User: The target is a tetratricopeptide repeat protein from the Bacteroidota/Chlorobiota group: MKFALLLLTAALLVSSCSEPKADADKMKQALALVDSGSYQEGLSQLEEMAKASPNDQALKVSLIAAHMKYGHFYMFNDTLSPKEKYPNALKHYRAVLKLDPNIQEAKDNAKQIEDIYAMMGRPVPEV

The starting binder is an antibody Fv: VH: QVQLVQSGAEVKKPGASVKVSCKASGYTSTDTTISWVRQAPGQGLEWMGWITLIFDDTNYAQKLQGRVTMTTDTSTSTAYMELRSLRSDDTAVYYCARLDFGRRSIVQLWGRGTLVTVSS VL: DIQMTQSPSSVSASVGDRVTITCRASQGVRKVLAWYQQKPGKAPKLLIYAASSLQSGVPSRFSGSGSGTDFTLTISSLQPEDFATYYCQQLYGKPWTFGGGTKVEIK

Predicted structure:
């Protein structure tokens, strides 16, 4: 009977091997930078964490959120010229789609930018 | 709420030129393309061309190439369409249509039209 | 140029009828297509953009469908104020060509 308890504890110990995980407090700090409008700094911190923890799902969600907000900053900014805002917005929406191709808002906004270039007879920017 | 205000009706002789203005009132976008569309009496809509601020560029319908010039004055939010060497078959109502990008939904506005009559 | 073939050229219908208008592009235009309503003496009014997106303030009895080359405007239950001429326009490639129009008349 004592070996059945050891087999259960050994199975739990073996299953504890896992992928590296990003620091939750550091993710929260990076997202706070993004929420305050410090997009480049916040996103740079998240991207550095992604190098160390490439399979962390919470980090993936944070990266998607950061890229969406930065994309929206460019897409809907009336103070920026179209030549600046559309290539940069497209870059960030495509980064979202690389992380998760099913994000409908990113698909729609990327498609809208591509359609603007087609309507004007221009090649889509390479981002 | 935003309305495009076009210049008044014009009567011209063949060979003359006409310049129609189109002013946005109440609202201005930085991502603007102004299209010009005409409609001869009893006929359908004919696209004439556009001027886009997105790329500082113009595109004209092939049949009008060499006779039409489209410009903007951003300080007054006014677009202009000039049609030269007028012919009787240029008699039409001339509409401006403004397409504003960079919104969560596309905004499109139409002027009420400017009648241009070309008769000898 | 992308040619837009609109059919029928006219339709006679009664109040309450379902009206279907089609538009065919000579080349693919993805979903970059608009539908307009025009009444005599008035500027065109945007009904549908991006093939299927209803413009704000347009009644839900109007709907659009299609992608690529074949597009449809549907009025599910025709109302007295819907007697007008309808146009499609592709905005995918320059020049931004219109269809020839469809006149919807009271039967």

Where is the site?

Reply: It is mostly helical. The target offers a hydrophobic patch of I116, Y117, A118, M119 and M120, along with P82, Y86 and charged residues including D78, K83, K85, E105, K111, D115 and R122. All structures and binding outcomes here come from computer prediction, not measurement.

Numbering is sequential along each chain. Binder residues are marked heavy or light, and unmarked ones are the target's. Each mutant is built on the reference, the best design so far, and compared with it.

User: Heavy D31N with heavy R104G would impair recognition of the target. True?

Reply: True, recognition is predicted to suffer. Heavy N31 hydrogen bonds to D78, K85 and Y86, but lacks the aspartate's salt bridge to K85. Heavy G104 gives up the arginine's packing on F76 and salt bridge to E105, and heavy G102 loses its backbone hydrogen bond to Y86. Either mutation could be responsible.

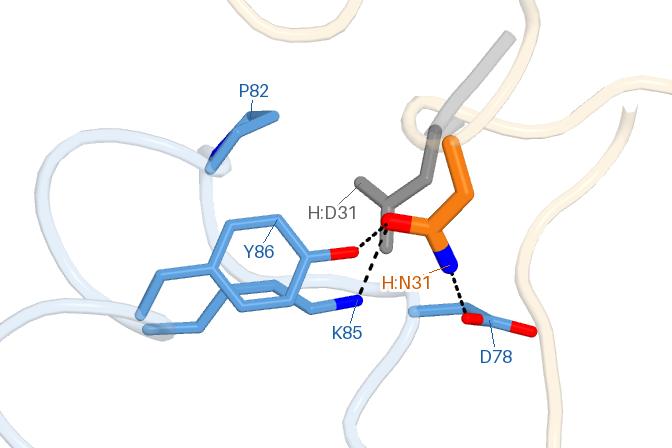
Heavy D31N beside D78, P82, K85 and Y86, with the old side chain gray, the new one orange and target residues blue. Each close-up shows one of several predicted models, with close polar atoms joined by dashes; the description keeps to bonds found in a majority of the models.

User: After heavy G102A and light L91A, does the binder bind more or less avidly?

Reply: Far less avidly, the prediction suggests, and no reliable pose emerges. In the reference, heavy G102 hydrogen bonds to Y86 through its backbone, and light L91 rests against M119. A methyl group may crowd the first spot, while shortening the leucine probably leaves M119 less covered.

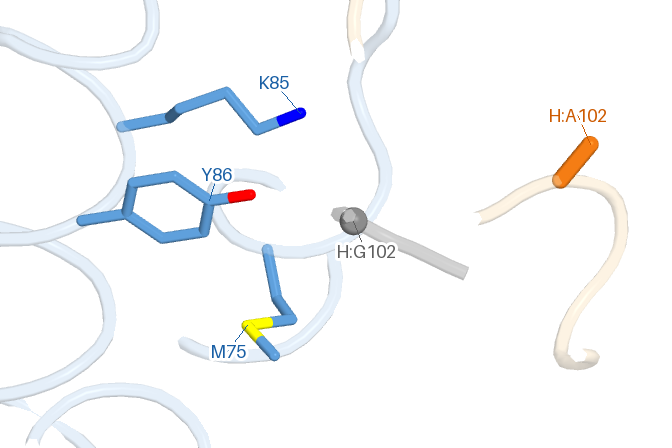
Heavy G102A, laid onto the reference pose, with M75, K85 and Y86.

User: Any binding penalty from heavy T30K with heavy R104K?

Reply: None is predicted, and no bonus either. Heavy position 30 only grazes the target around D78 and P82 with either side chain. Heavy K104 keeps the positive charge but holds no stable contact, so the arginine's links to F76 and E105 seem dispensable here.

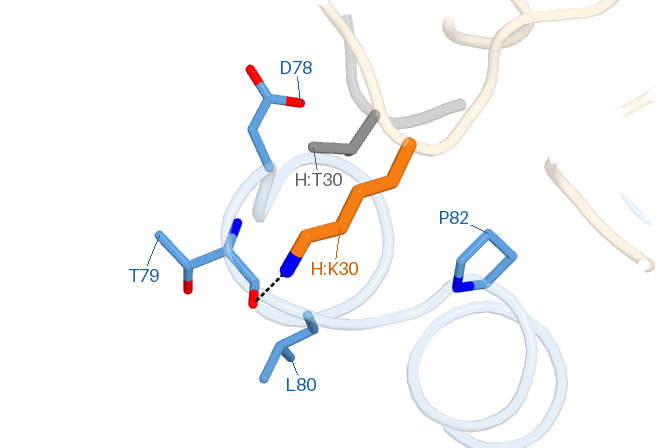
Heavy T30K near D78, T79, L80 and P82.

User: Is the mutant with heavy I106V and light Y92F a worse binder than the reference?

Reply: No, it is expected to bind about the same. Heavy I106 only brushes Q112, so valine has little to lose. Light F92 keeps the tyrosine's packing on A118 and backbone hydrogen bond with M119, suggesting that the hydroxyl is unnecessary.

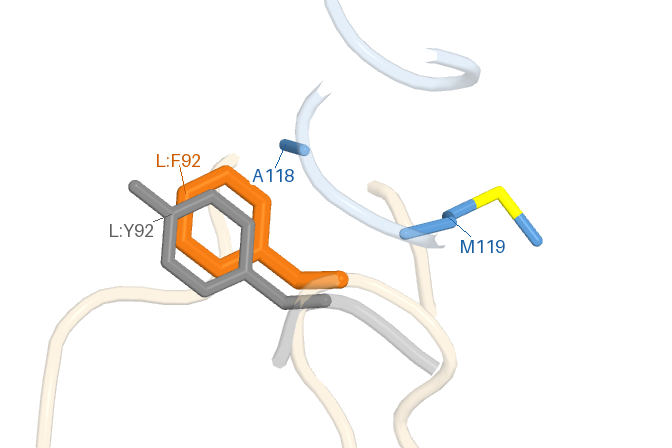
Light Y92F with A118 and M119.

User: I claim that heavy D31S with heavy R103P makes a better binder than the reference. Agree or disagree?

Reply: Disagree; predicted binding is far worse, with no dependable pose. Serine cannot replace the salt bridge from heavy D31 to K85, nor proline the one from heavy R103 to D78. Proline also restricts the backbone and may distort heavy CDR3.

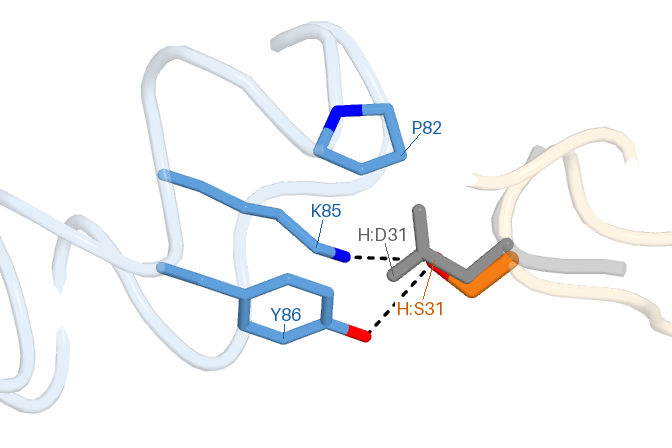
Heavy D31S with P82, K85 and Y86.

User: Verdict on heavy G102L with light V32T?

Reply: Strongly detrimental in the prediction, which cannot place the binder with confidence. Leucine adds bulk where the heavy G102 backbone meets Y86, and threonine puts a hydroxyl where light V32 packs on D115 and M119. Both replacements of this glycine accompany large losses, hinting at a tight space, though neither comes alone.

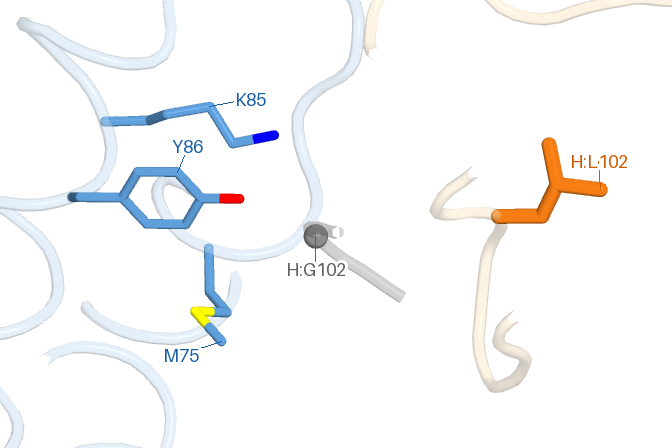
Heavy G102L, superposed on the reference pose, with M75, K85 and Y86.

User: Heavy R103G with heavy R104N would impair recognition. True?

Reply: True, and severely, according to the prediction; the pose becomes uncertain. The arginines that pair with D78 and E105 are both gone. Since heavy K104 is tolerated without the E105 bridge, the likelier causes are losing heavy R103, reducing the loop's positive charge or altering its shape.

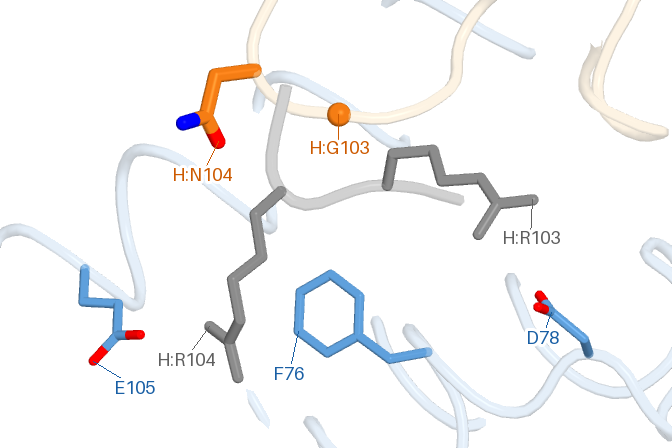
Heavy R103G and heavy R104N with F76, D78 and E105.

User: With heavy T52L and heavy D57Y, is binding more or less avid?

Reply: Much less avid, as modelled, and no convincing pose is found. Heavy T52 sits against M120, where leucine may be too large. Tyrosine removes the negative charge that lets heavy D57 pair with R122.

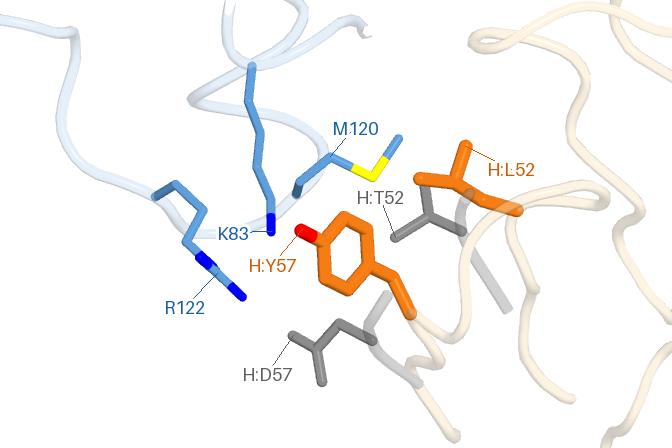
Heavy D57Y and heavy T52L, laid onto the reference pose, with K83, M120 and R122.

User: Is there a penalty for heavy R104T with light R30S?

Reply: Yes, a large predicted penalty, with no trustworthy pose. Serine cannot reproduce the salt bridge from light R30 to D115, and threonine removes the charge and reach of heavy R104. Losing positive charge opposite the acidic D115 and E105 may be the cause.

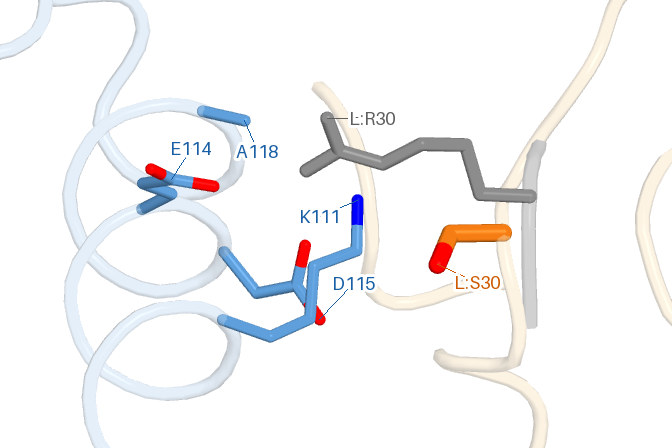
Light R30S with K111, E114, D115 and A118.

User: Do heavy T30S and light Y92A leave a worse binder than the reference?

Reply: Yes, it is computed to bind far worse, and its placement is unreliable. Heavy T30 hardly meets the target and tolerates lysine, so suspicion falls on light A92. Unlike phenylalanine, it has no ring to lay against A118.

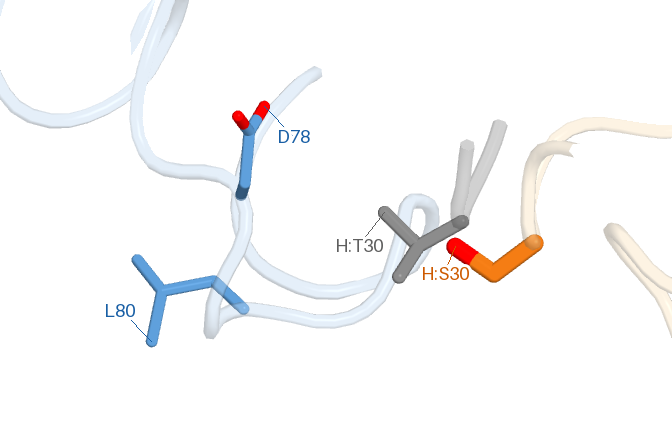
Heavy T30S near D78 and L80.

User: Claim: the mutant with heavy I54V and heavy F55L binds better than the reference. Do you agree?

Reply: I disagree; it is predicted to bind far worse, without a settled pose. Heavy I54 packs on P82, and heavy F55 lies against Y117, M120 and R122. Both replacements are hydrophobic but smaller, so they probably fill this surface less well.

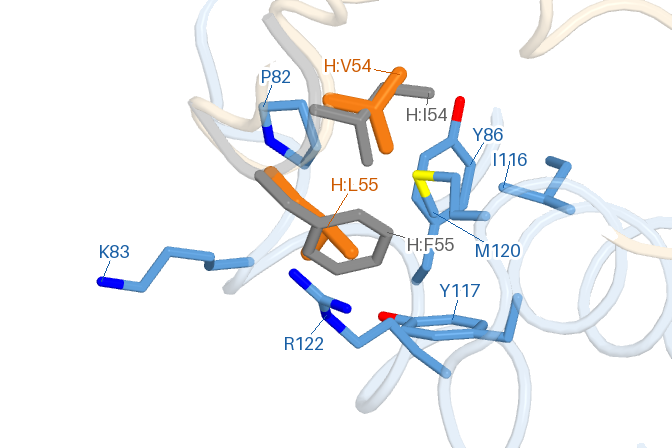
Heavy F55L and heavy I54V with P82, K83, Y86, I116, Y117, M120 and R122.

User: What is the verdict on heavy F55W with light R30K?

Reply: Very detrimental, by prediction, and the pose is in doubt. Tryptophan may not fit the space heavy F55 occupies by Y117, M120 and R122. Lysine may pair with D115 less well than light R30 does. Both changes are conservative, and the old contacts cannot say which matters.

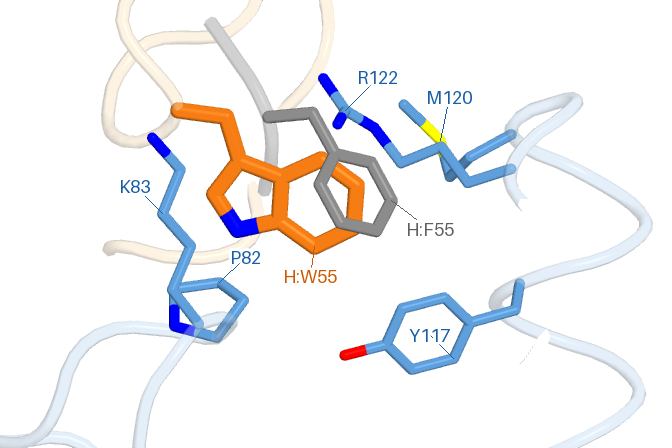
Heavy F55W with P82, K83, Y117, M120 and R122.

User: Light K31D with light Y92F would impair recognition. Is that true?

Reply: Not true; recognition is predicted to improve. Light K31 has no lasting contact, whereas aspartate forms a salt bridge with K111, despite lying near the like-charged D115. Light F92 stays on A118 but loses the backbone hydrogen bond with M119. Heavy I54 gains packing on I116 and heavy G102 a backbone hydrogen bond to Q112, while light V32 leaves D115.

Light Y92F makes little difference in its earlier pairing, so the charge reversal is the likelier source of the gain. This mutant becomes the reference, and both mutations carry forward.

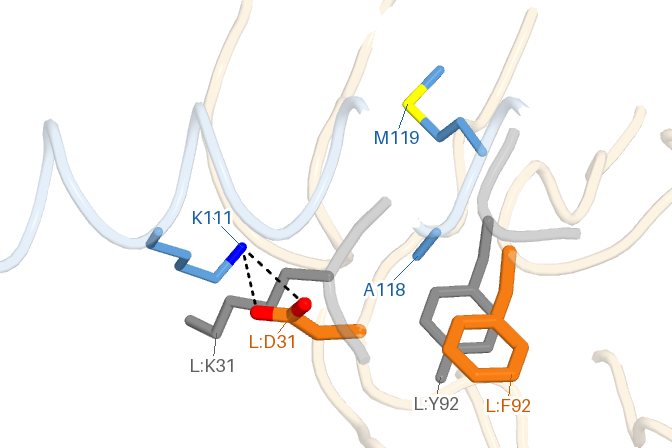
Light Y92F and light K31D with K111, A118 and M119.

User: After heavy T30D and light V32L, does it bind more or less avidly?

Reply: More avidly, the prediction indicates. Light V32 packs only on M119, while the longer leucine also reaches D115 and A118. Heavy D30 merely skims P82, but heavy Y27 now packs on and hydrogen bonds to D78, and heavy D56 pairs with K83. Fuller packing by leucine is a plausible cause, though the aspartate may help indirectly. Both mutations join the reference.

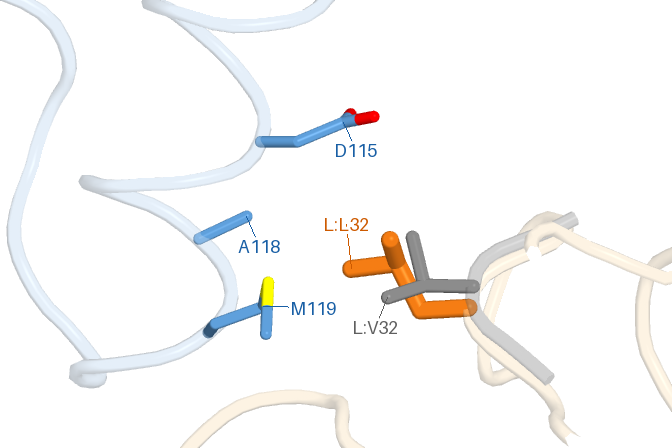
Light V32L with D115, A118 and M119.

User: Any penalty from heavy D31S with light G93N?

Reply: Yes, a penalty is predicted. Heavy S31 hydrogen bonds to K85 and Y86, but without the salt bridge or the packing on Y86. Light N93 loses the glycine's backbone hydrogen bond with A118, perhaps because the loop changes shape. Heavy D30 settles onto P82, but the links from heavy D56 to K83, heavy G102 to Y86 and light L32 to A118 disappear. Every mutant lacking heavy D31 fares worse, which suggests its charge matters, although each carries a second mutation.

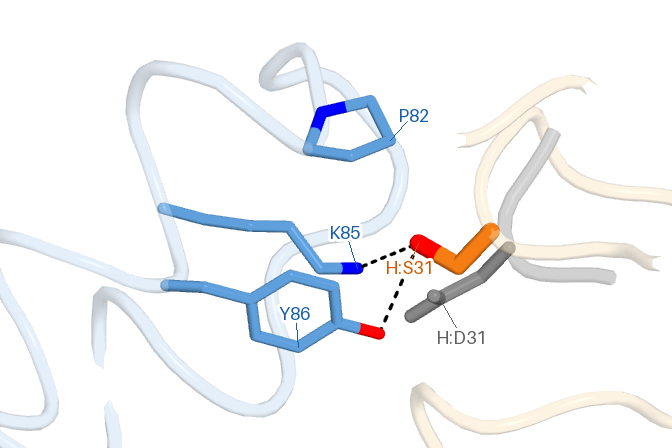
Heavy D31S alongside P82, K85 and Y86.

User: Is the binder worse than the reference after heavy Y27I and heavy F55D?

Reply: Yes, it is expected to bind far worse. Heavy I27 loses the tyrosine's hold on D78. Heavy D55 forms a salt bridge with R122 but gives up the ring's packing on Y117, M120 and R122. Heavy T52 leaves M120, heavy I54 leaves I116 and heavy D56 leaves K83, although heavy F101 gains a backbone hydrogen bond to Q112. The new charge pair apparently cannot make up for the lost contacts.

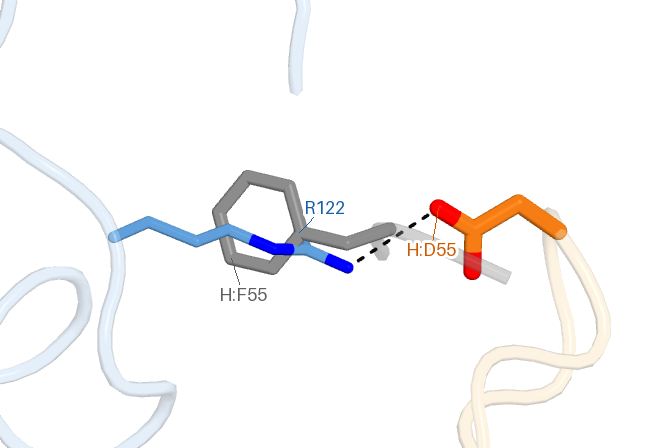
Heavy F55D with R122, the old binder laid onto the new pose.

User: Which design is best overall?

Reply: The one with heavy T30D and light K31D, V32L and Y92F. It is predicted to bind far better than the start, with a confidently modelled interface.

Its sequence is: VH: QVQLVQSGAEVKKPGASVKVSCKASGYTSDDTTISWVRQAPGQGLEWMGWITLIFDDTNYAQKLQGRVTMTTDTSTSTAYMELRSLRSDDTAVYYCARLDFGRRSIVQLWGRGTLVTVSS VL: DIQMTQSPSSVSASVGDRVTITCRASQGVRDLLAWYQQKPGKAPKLLIYAASSLQSGVPSRFSGSGSGTDFTLTISSLQPEDFATYYCQQLFGKPWTFGGGTKVEIK

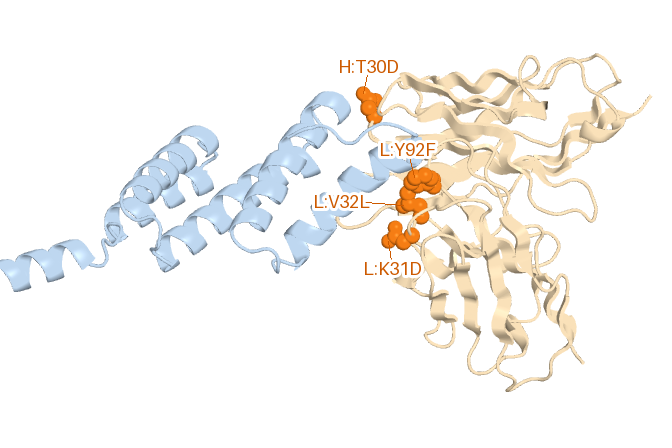
The final complex, with the target pale blue, the binder pale orange and side chains that differ from the start as orange spheres.

User: What does this target want from a binder?

Reply: The predictions favor close hydrophobic packing around A118, M119 and M120. Heavy T33, W50, T52, F55 and F101 cover M120, and heavy I54 spans P82 and I116. Light L32, L91 and W96 meet M119, with an aromatic ring at light position 92 against A118.

Around that core, they favor complementary charges: heavy D31 for K85, heavy D56 for K83, heavy D57 for R122, light D31 for K111 and light R30 for D115. They also favor glycine at heavy 102 and light 93, whose backbones hydrogen bond to the target, and positive side chains at heavy 103 and 104. Heavy positions 30 and 106 appear more forgiving.

Because the mutations come in pairs, individual blame remains an inference. Still, the predictions argue against replacing heavy F55 with something smaller, larger or charged, adding side chains at those glycines, trimming light 91 or 92 to alanine, and neutralizing heavy D31, heavy D57 or light R30.